User: Which surface of this DUF4259 domain-containing protein does the nanobody binder cover?

Target: MTSDFGFWKQGSGDPLEIFDDLAEGITDRLISSPDVLRFREAIVSRWPDLEDSLEPAAYQLEESPGEDEKFVLLGLARRHLEHIPDIFALADRYGLVGYSGVGGEPIGRTSPEPHIEGD

Starting nanobody: DVQLVESGGGLVQAGGSLRLSCAASGFTLNFDLMYWGRQAPGKGREWVSGILPKNGITAYAKSVKGRFTISRDNAKNTLYLQMNNLKPEDTALYYCARLLATGGVKIYWGQGTQVTVSS

A model of the two together, with the target as the first chain:
Amino acid sequence: MTSDFGFWKQGSGDPLEIFDDLAEGITDRLISSPDVLRFREAIVSRWPDLEDSLEPAAYQLEESPGEDEKFVLLGLARRHLEHIPDIFALADRYGLVGYSGVGGEPIGRTSPEPHIEGD
Amino acid sequence: DVQLVESGGGLVQAGGSLRLSCAASGFTLNFDLMYWGRQAPGKGREWVSGILPKNGITAYAKSVKGRFTISRDNAKNTLYLQMNNLKPEDTALYYCARLLATGGVKIYWGQGTQVTVSS
Repeated sequence: MTSDFGFWKQGSGDPLEIFDDLAEGITDRLISSPDVLRFREAIVSRWPDLEDSLEPAAYQLEESPGEDEKFVLLGLARRHLEHIPDIFALADRYGLVGYSGVGGEPIGRTSPEPHIEGD
Repeated sequence: DVQLVESGGGLVQAGGSLRLSCAASGFTLNFDLMYWGRQAPGKGREWVSGILPKNGITAYAKSVKGRFTISRDNAKNTLYLQMNNLKPEDTALYYCARLLATGGVKIYWGQGTQVTVSS
């Protein structure tokens, strides 16, 4: 199963590599953050029908607690395309980054690494 | 650098048709999430229809489904909205939008084109 979008707070390495890791169930590069869980909870509160489109699924969290603070994967049905702009805005509000599998591009602001960019 | 220019709006009788165009420059339209939105006087912005990058899956707001058709012409780098069976409640400023997720969530939209549907 291929997810359309992946979101996380902070991870080591290239966003595409992190996204590919998530498709294989690998979260070793990701740092836990309550902002990821808050993002998931905000999605479900605002659009309850999307809960079935999110990973980790509720049953996966019973077996692997805490992964809901590492990432959110979102697979969209056609009906839910209208929520993408608001979902991206919500992710940005929680400071999340990620990768768009459908667009082939990173999501979110570039984290400051050891080199500092002026704004 | 990125520009979106809408055209094709106007005054039309209820039951009539219009086709809106959105000419894009500074990016390749086929690789981005594109959508049409509208804003009626005194109301918030409403999502109308969207189209996914590459695979071209489309979606519509309930209020326009069956009457409006989104499409794109990759050779002309242009997004379209065919509006049939127009109703007075469709009166609004219509704008096309591009969702860019890289570097922070940014939504680019054009100036809009006015559609006025008289009874």

Model: The site spans a helical stretch of the target from Leu81 to Asp92, plus nearby strands and loops, though the starting nanobody has no reliable placement. All structures and binding outcomes here are computed, not measured. Numbering is sequential along each chain, not an antibody scheme. Each design is compared with the baseline, the best so far.

User: What happens to affinity when the binder takes Thr58 to Glu, Leu99 to Asn and Gly103 to Gln?

Model: Predicted affinity falls. These mutations add charge to CDR2 and polar groups to CDR3, but neither design docks reliably, so contacts cannot explain the decline.

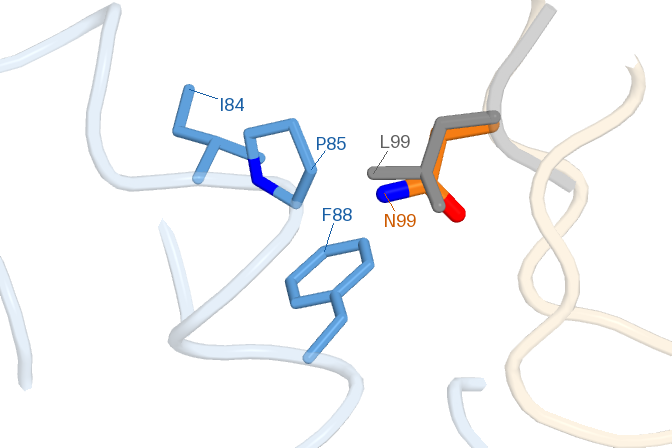
Leu99 to Asn near target Ile84, Pro85 and Phe88, with the old side chain gray, the new orange and target residues blue. Dashes in these pictures mark polar contacts in a single prediction; the text goes by what most predictions agree on, which may be fewer bonds.

User: Would skipping Phe31 to Thr with Gly103 to Lys mean missing a better binder?

Model: No, predicted binding is about the same. Removing a CDR1 ring and adding a CDR3 charge leaves the placement uncertain and the baseline unchanged.

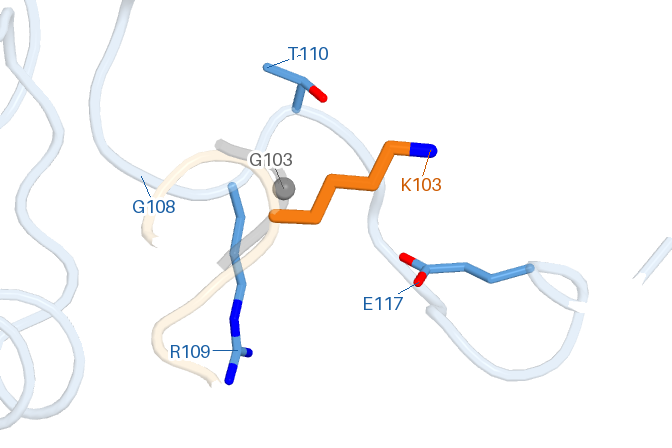
Gly103 to Lys near target Gly108, Arg109, Thr110 and Glu117.

User: Would Pro53 to Val loosen the binder's grip?

Model: No, its modelled grip stays about the same. Replacing this rigid CDR2 proline yields no dependable pose, and the mutation is set aside.

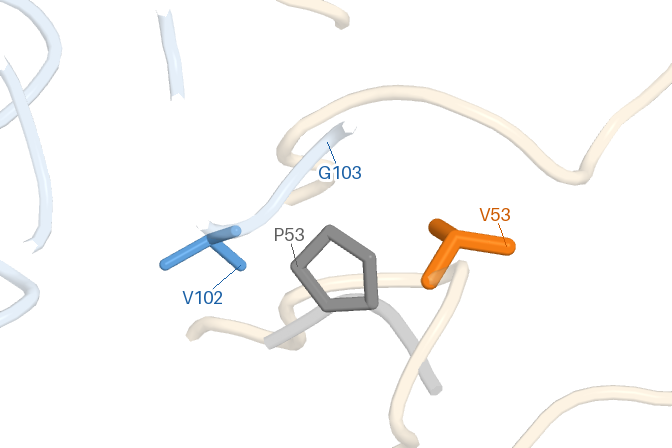
Pro53 to Val near target Val102 and Gly103.

User: Verdict on Lys54 to Trp, Leu100 to Val and Ala101 to Arg?

Model: Detrimental, by prediction. CDR2 gains a bulky ring, and CDR3 a shorter hydrophobic side chain beside a long charged one. Without a trustworthy pose, the cause stays open.

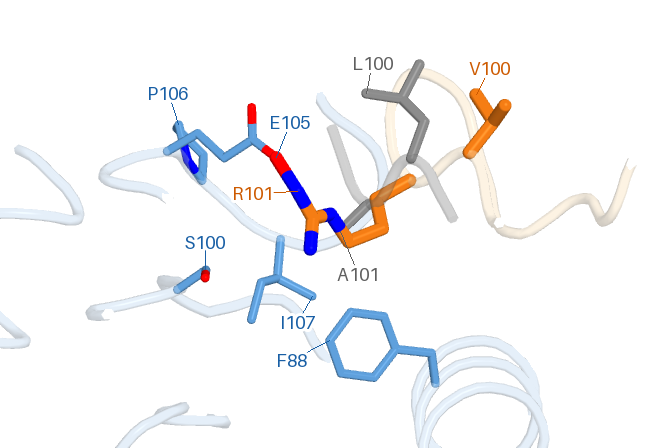
Ala101 to Arg and Leu100 to Val near target Phe88, Glu105 and Ile107.

User: Do Asp32 to Ser and Tyr35 to Gly make a weaker binder?

Model: Yes, it is predicted to be weaker. CDR1 sheds a charge and an aromatic ring, with no reliable contacts to interpret. The starting sequence remains the baseline.

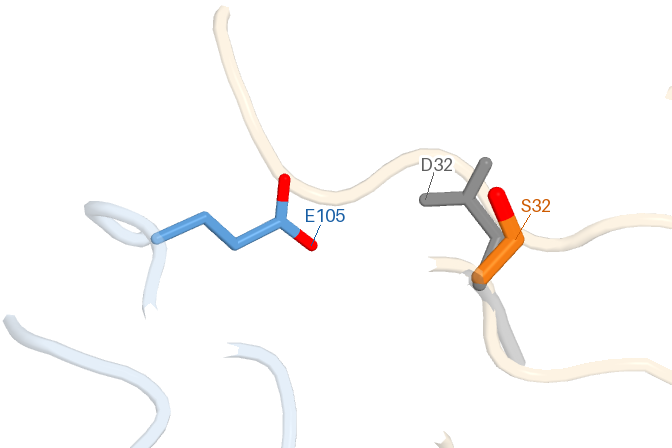
Asp32 to Ser near target Glu105.

User: What happens to affinity with Thr102 to Asn?

Model: Predicted affinity rises, making this the baseline. The binder now takes a definite pose, with Asn102 in CDR3 resting against target Pro106. Asparagine may permit a loop shape that the beta-branched threonine disfavors.

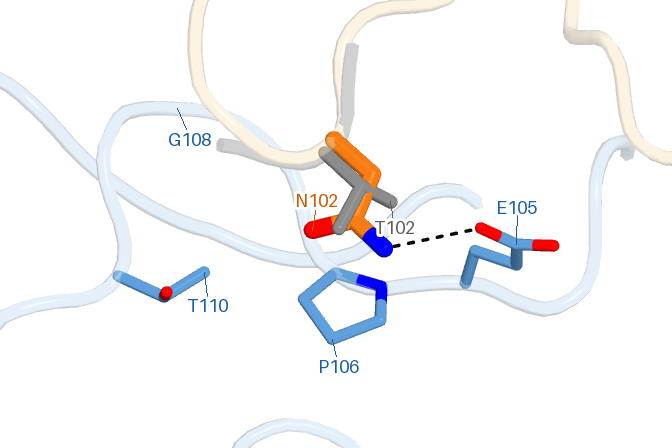
Thr102 to Asn near target Glu105, Pro106 and Gly108.

User: Would skipping Gly50 to Ala with Ala101 to Gly mean missing a better binder?

Model: No, predicted binding declines sharply, and the pose becomes uncertain. In the baseline, Gly50 in CDR2 has no consistent contact, while Ala101 in CDR3 nestles against target Phe88 and Ile107 and forms a backbone hydrogen bond with target Gly108. Glycine may cost that packing and slacken the loop, though either mutation could be responsible.

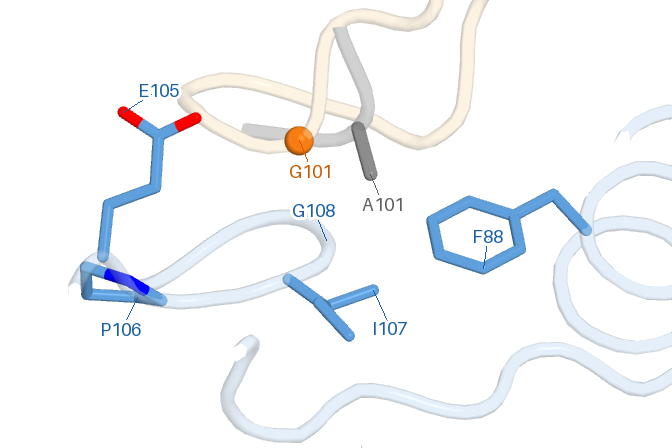
Ala101 to Gly near target Phe88, Ile107 and Gly108.

User: Would Asp32 to Asn loosen the grip?

Model: Yes, the modelled grip loosens. Neither residue holds a steady contact from this CDR1 position, so the contacts do not explain why the neutral amide fares worse.

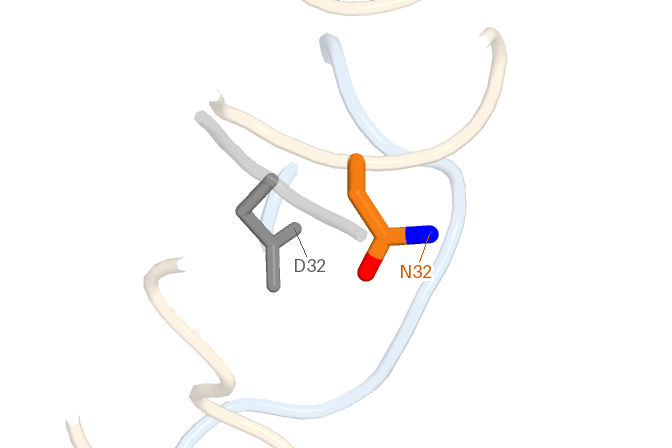
Asp32 to Asn, with the old binder laid onto the new pose.

User: Verdict on Asp32 to His with Ala59 to Leu?

Model: Strongly detrimental in the prediction, with no reliable docking. Binder Asp32 has no steady partner in the baseline, but Ala59 in CDR2 lies against target Leu81. Leucine may crowd that spot, although its effect cannot be separated from the histidine's.

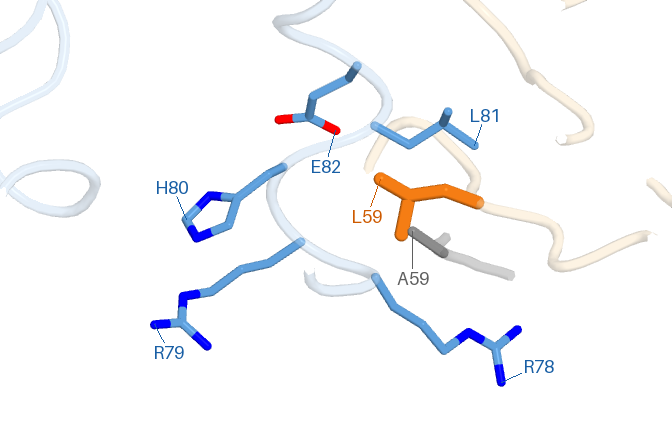
Ala59 to Leu near target Arg78, Leu81 and Glu82.

User: Do Asp32 to Leu and Lys106 to Thr make a weaker binder?

Model: No, it is predicted to be far stronger, and both mutations join the baseline. Unlike the aspartate, Leu32 packs against target Phe5 and Phe88, whose rings plausibly suit a hydrophobic neighbor. Position 106 in CDR3 has no steady contact before or after, so leucine is the likelier cause, though it is not tested alone. The gain comes despite binder Pro53, Ile57 and Ala101 losing touch with target Val102, Arg78 and Ile107, respectively.

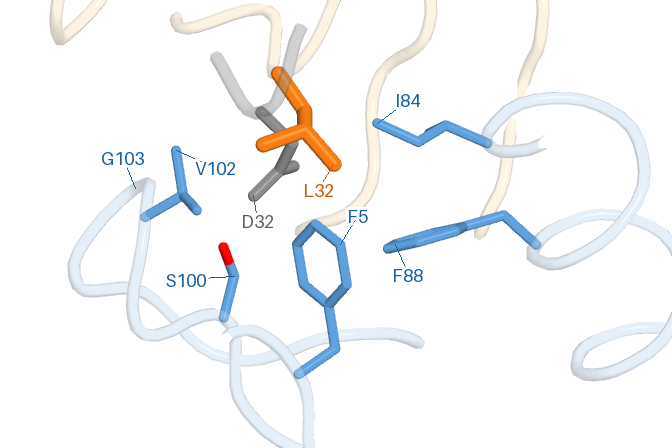
Asp32 to Leu near target Phe5, Ile84 and Phe88.

User: What happens to affinity with Leu33 to Ile, Tyr35 to Pro and Asn55 to Arg?

Model: Predicted affinity falls steeply, and the pose shifts. In CDR1, residue 33 trades target Leu81 and Pro85 for Phe5 while keeping Ile84, residue 35 loses target Pro85, and Leu32 loses target Phe88. In CDR2, where Asn55 only grazes target Val102, Arg55 forms a salt bridge with target Asp4 and a hydrogen bond to the target's Leu76 backbone. Binder Met34 also reaches target Pro85, and binder Ile57 and Thr58 reach target Arg78. These additions apparently cannot replace the original hydrophobic fit.

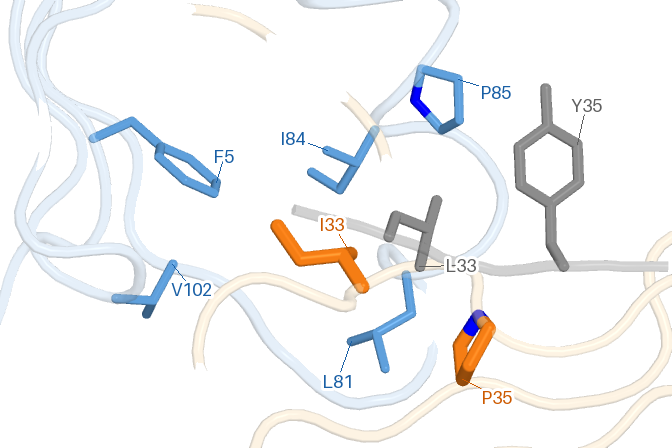
Leu33 to Ile and Tyr35 to Pro near target Phe5, Leu81, Ile84 and Pro85.

User: Would skipping Leu52 to Trp with Asn102 to Ile mean missing a better binder?

Model: No, expected binding is far poorer, with no settled pose. In the baseline, Leu52 in CDR2 touches target Leu81 and Val102, and binder Asn102 lies against target Glu105. Tryptophan may be too large, or isoleucine, beta-branched like the original threonine, may distort CDR3.

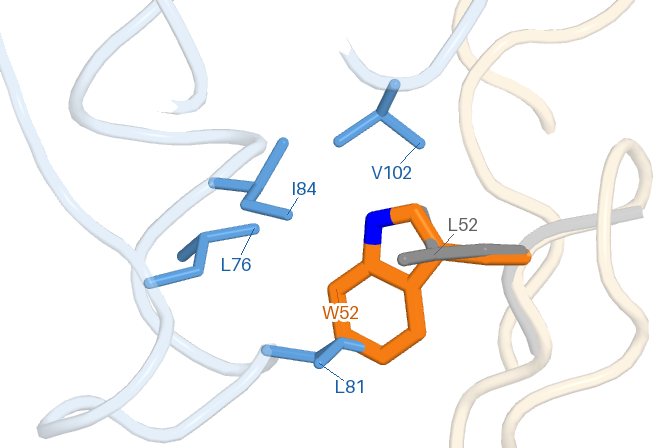
Leu52 to Trp, overlaid on the earlier pose, near target Leu81, Ile84 and Val102.

User: Would Asn30 to Ser loosen the grip?

Model: Yes, the modelled grip loosens greatly, and the placement becomes unreliable. Asn30 in CDR1 only brushes target Glu105, which does not explain so large an effect.

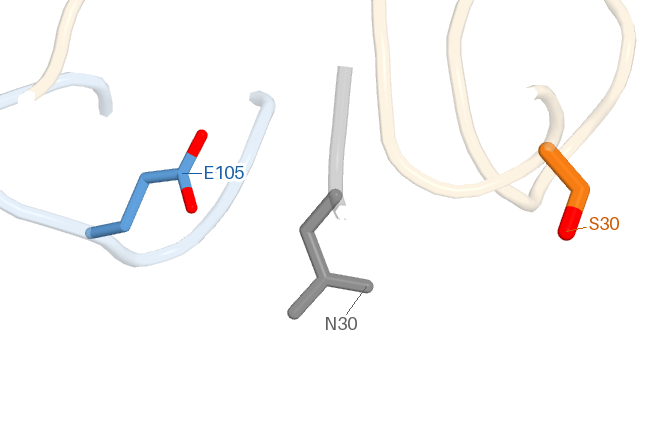
Asn30 to Ser, overlaid on the earlier pose, near target Glu105.

User: Verdict on Pro53 to Val, Asn55 to Asp and Val105 to Ile?

Model: Beneficial, by prediction, and all three enter the baseline. In CDR3, Ile105 keeps valine's contacts with target Phe88 and Asp92 and adds target Ala91 and Ile107, while Asn102 regains target Pro106. In CDR2, residue 53 still lacks a steady partner and residue 55 still skims target Val102. Isoleucine's extra carbon may fill space beside the helix, but no design isolates it.

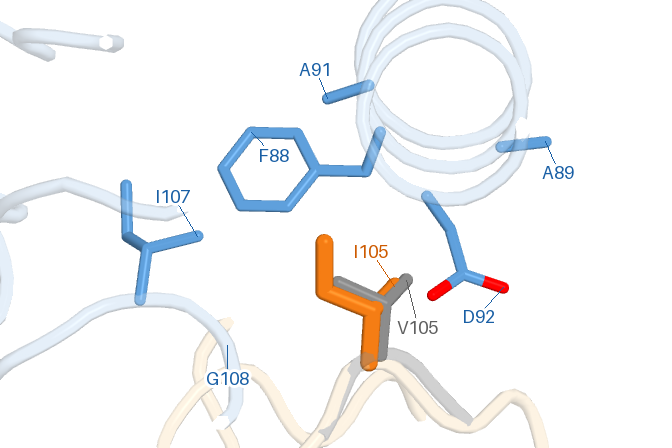
Val105 to Ile near target Phe88, Ala91, Asp92 and Ile107.

User: Do Leu32 to Asp and Asn102 to Val make a weaker binder?

Model: Yes, much weaker in the prediction, with no dependable pose. The baseline has Leu32 against target Phe5 and Phe88, and Asn102 against target Glu105 and Pro106. A charge beside those rings could hurt, as could another beta-branched residue at binder position 102.

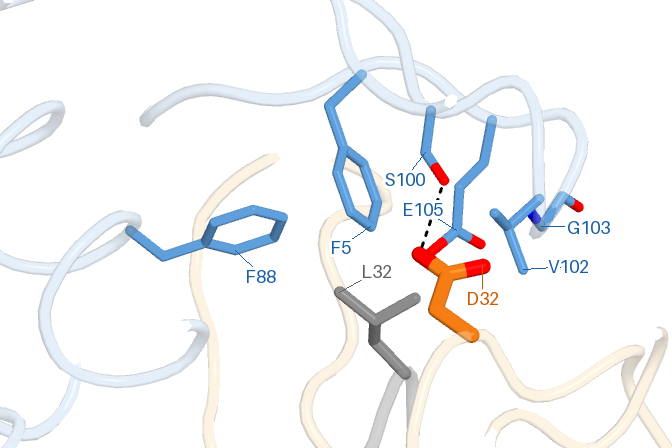
Leu32 to Asp near target Phe5, Phe88 and Val102.

User: What happens to affinity with Leu99 to Ile?

Model: Predicted affinity falls sharply. This CDR3 residue keeps target Phe88 and adds target Pro85, but binder Ala101 loses both its packing against target Phe88 and its hydrogen bond with target Gly108. Binder Lys54 also leaves target Gly103. Branching closer to the backbone may push the loop out of place.

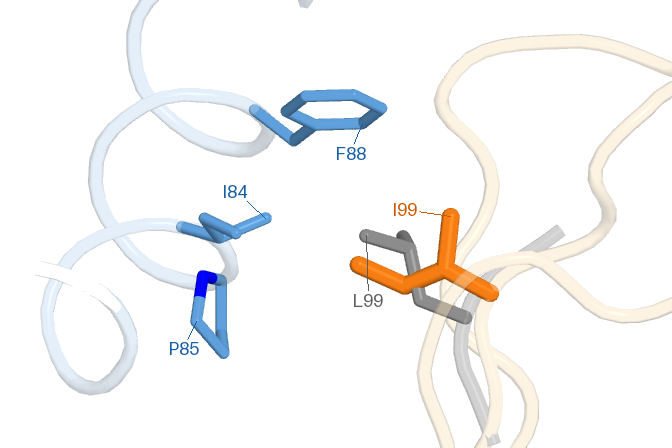
Leu99 to Ile near target Ile84, Pro85 and Phe88.

User: Which design is best overall?

Model: The one carrying Asp32 to Leu, Pro53 to Val, Asn55 to Asp, Thr102 to Asn, Val105 to Ile and Lys106 to Thr. It is predicted to bind far better than the start, through a confidently modelled interface.

Final nanobody: DVQLVESGGGLVQAGGSLRLSCAASGFTLNFLLMYWGRQAPGKGREWVSGILVKDGITAYAKSVKGRFTISRDNAKNTLYLQMNNLKPEDTALYYCARLLANGGITIYWGQGTQVTVSS

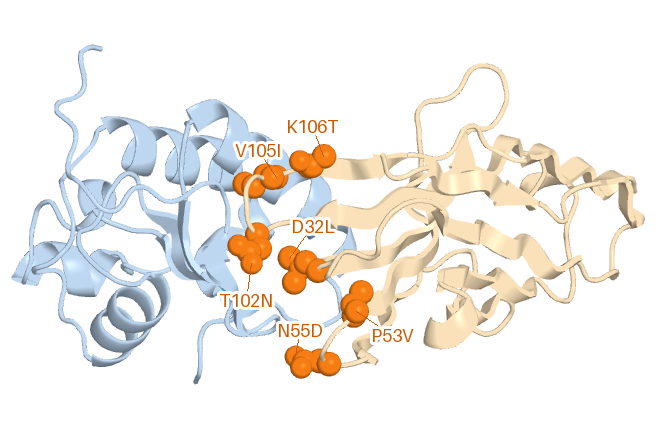
The final complex, with the target pale blue, the binder pale orange and the mutated side chains as orange spheres.

User: What does this target want from a binder?

Model: The predictions favor hydrophobic cover for its helix. Binder Leu32, Leu99, Ala101 and Ile105 surround target Phe88, while binder Leu33, Tyr35, Leu52, Ala59, Ile107 and framework Trp47 cover the patch around target Leu81 and Pro85. They also favor asparagine at binder position 102, in a CDR3 whose Ala101, Gly103 and Gly104 form backbone hydrogen bonds with target Gly108.

In the binder, they disfavor isoleucine at 99, serine at 30 and asparagine at 32. Less certainly, since the evidence comes mostly from combined mutations, they argue against other polar residues at 32, beta-branching at 102, extra bulk at 52 or 59, and replacing Tyr35 or Ala101.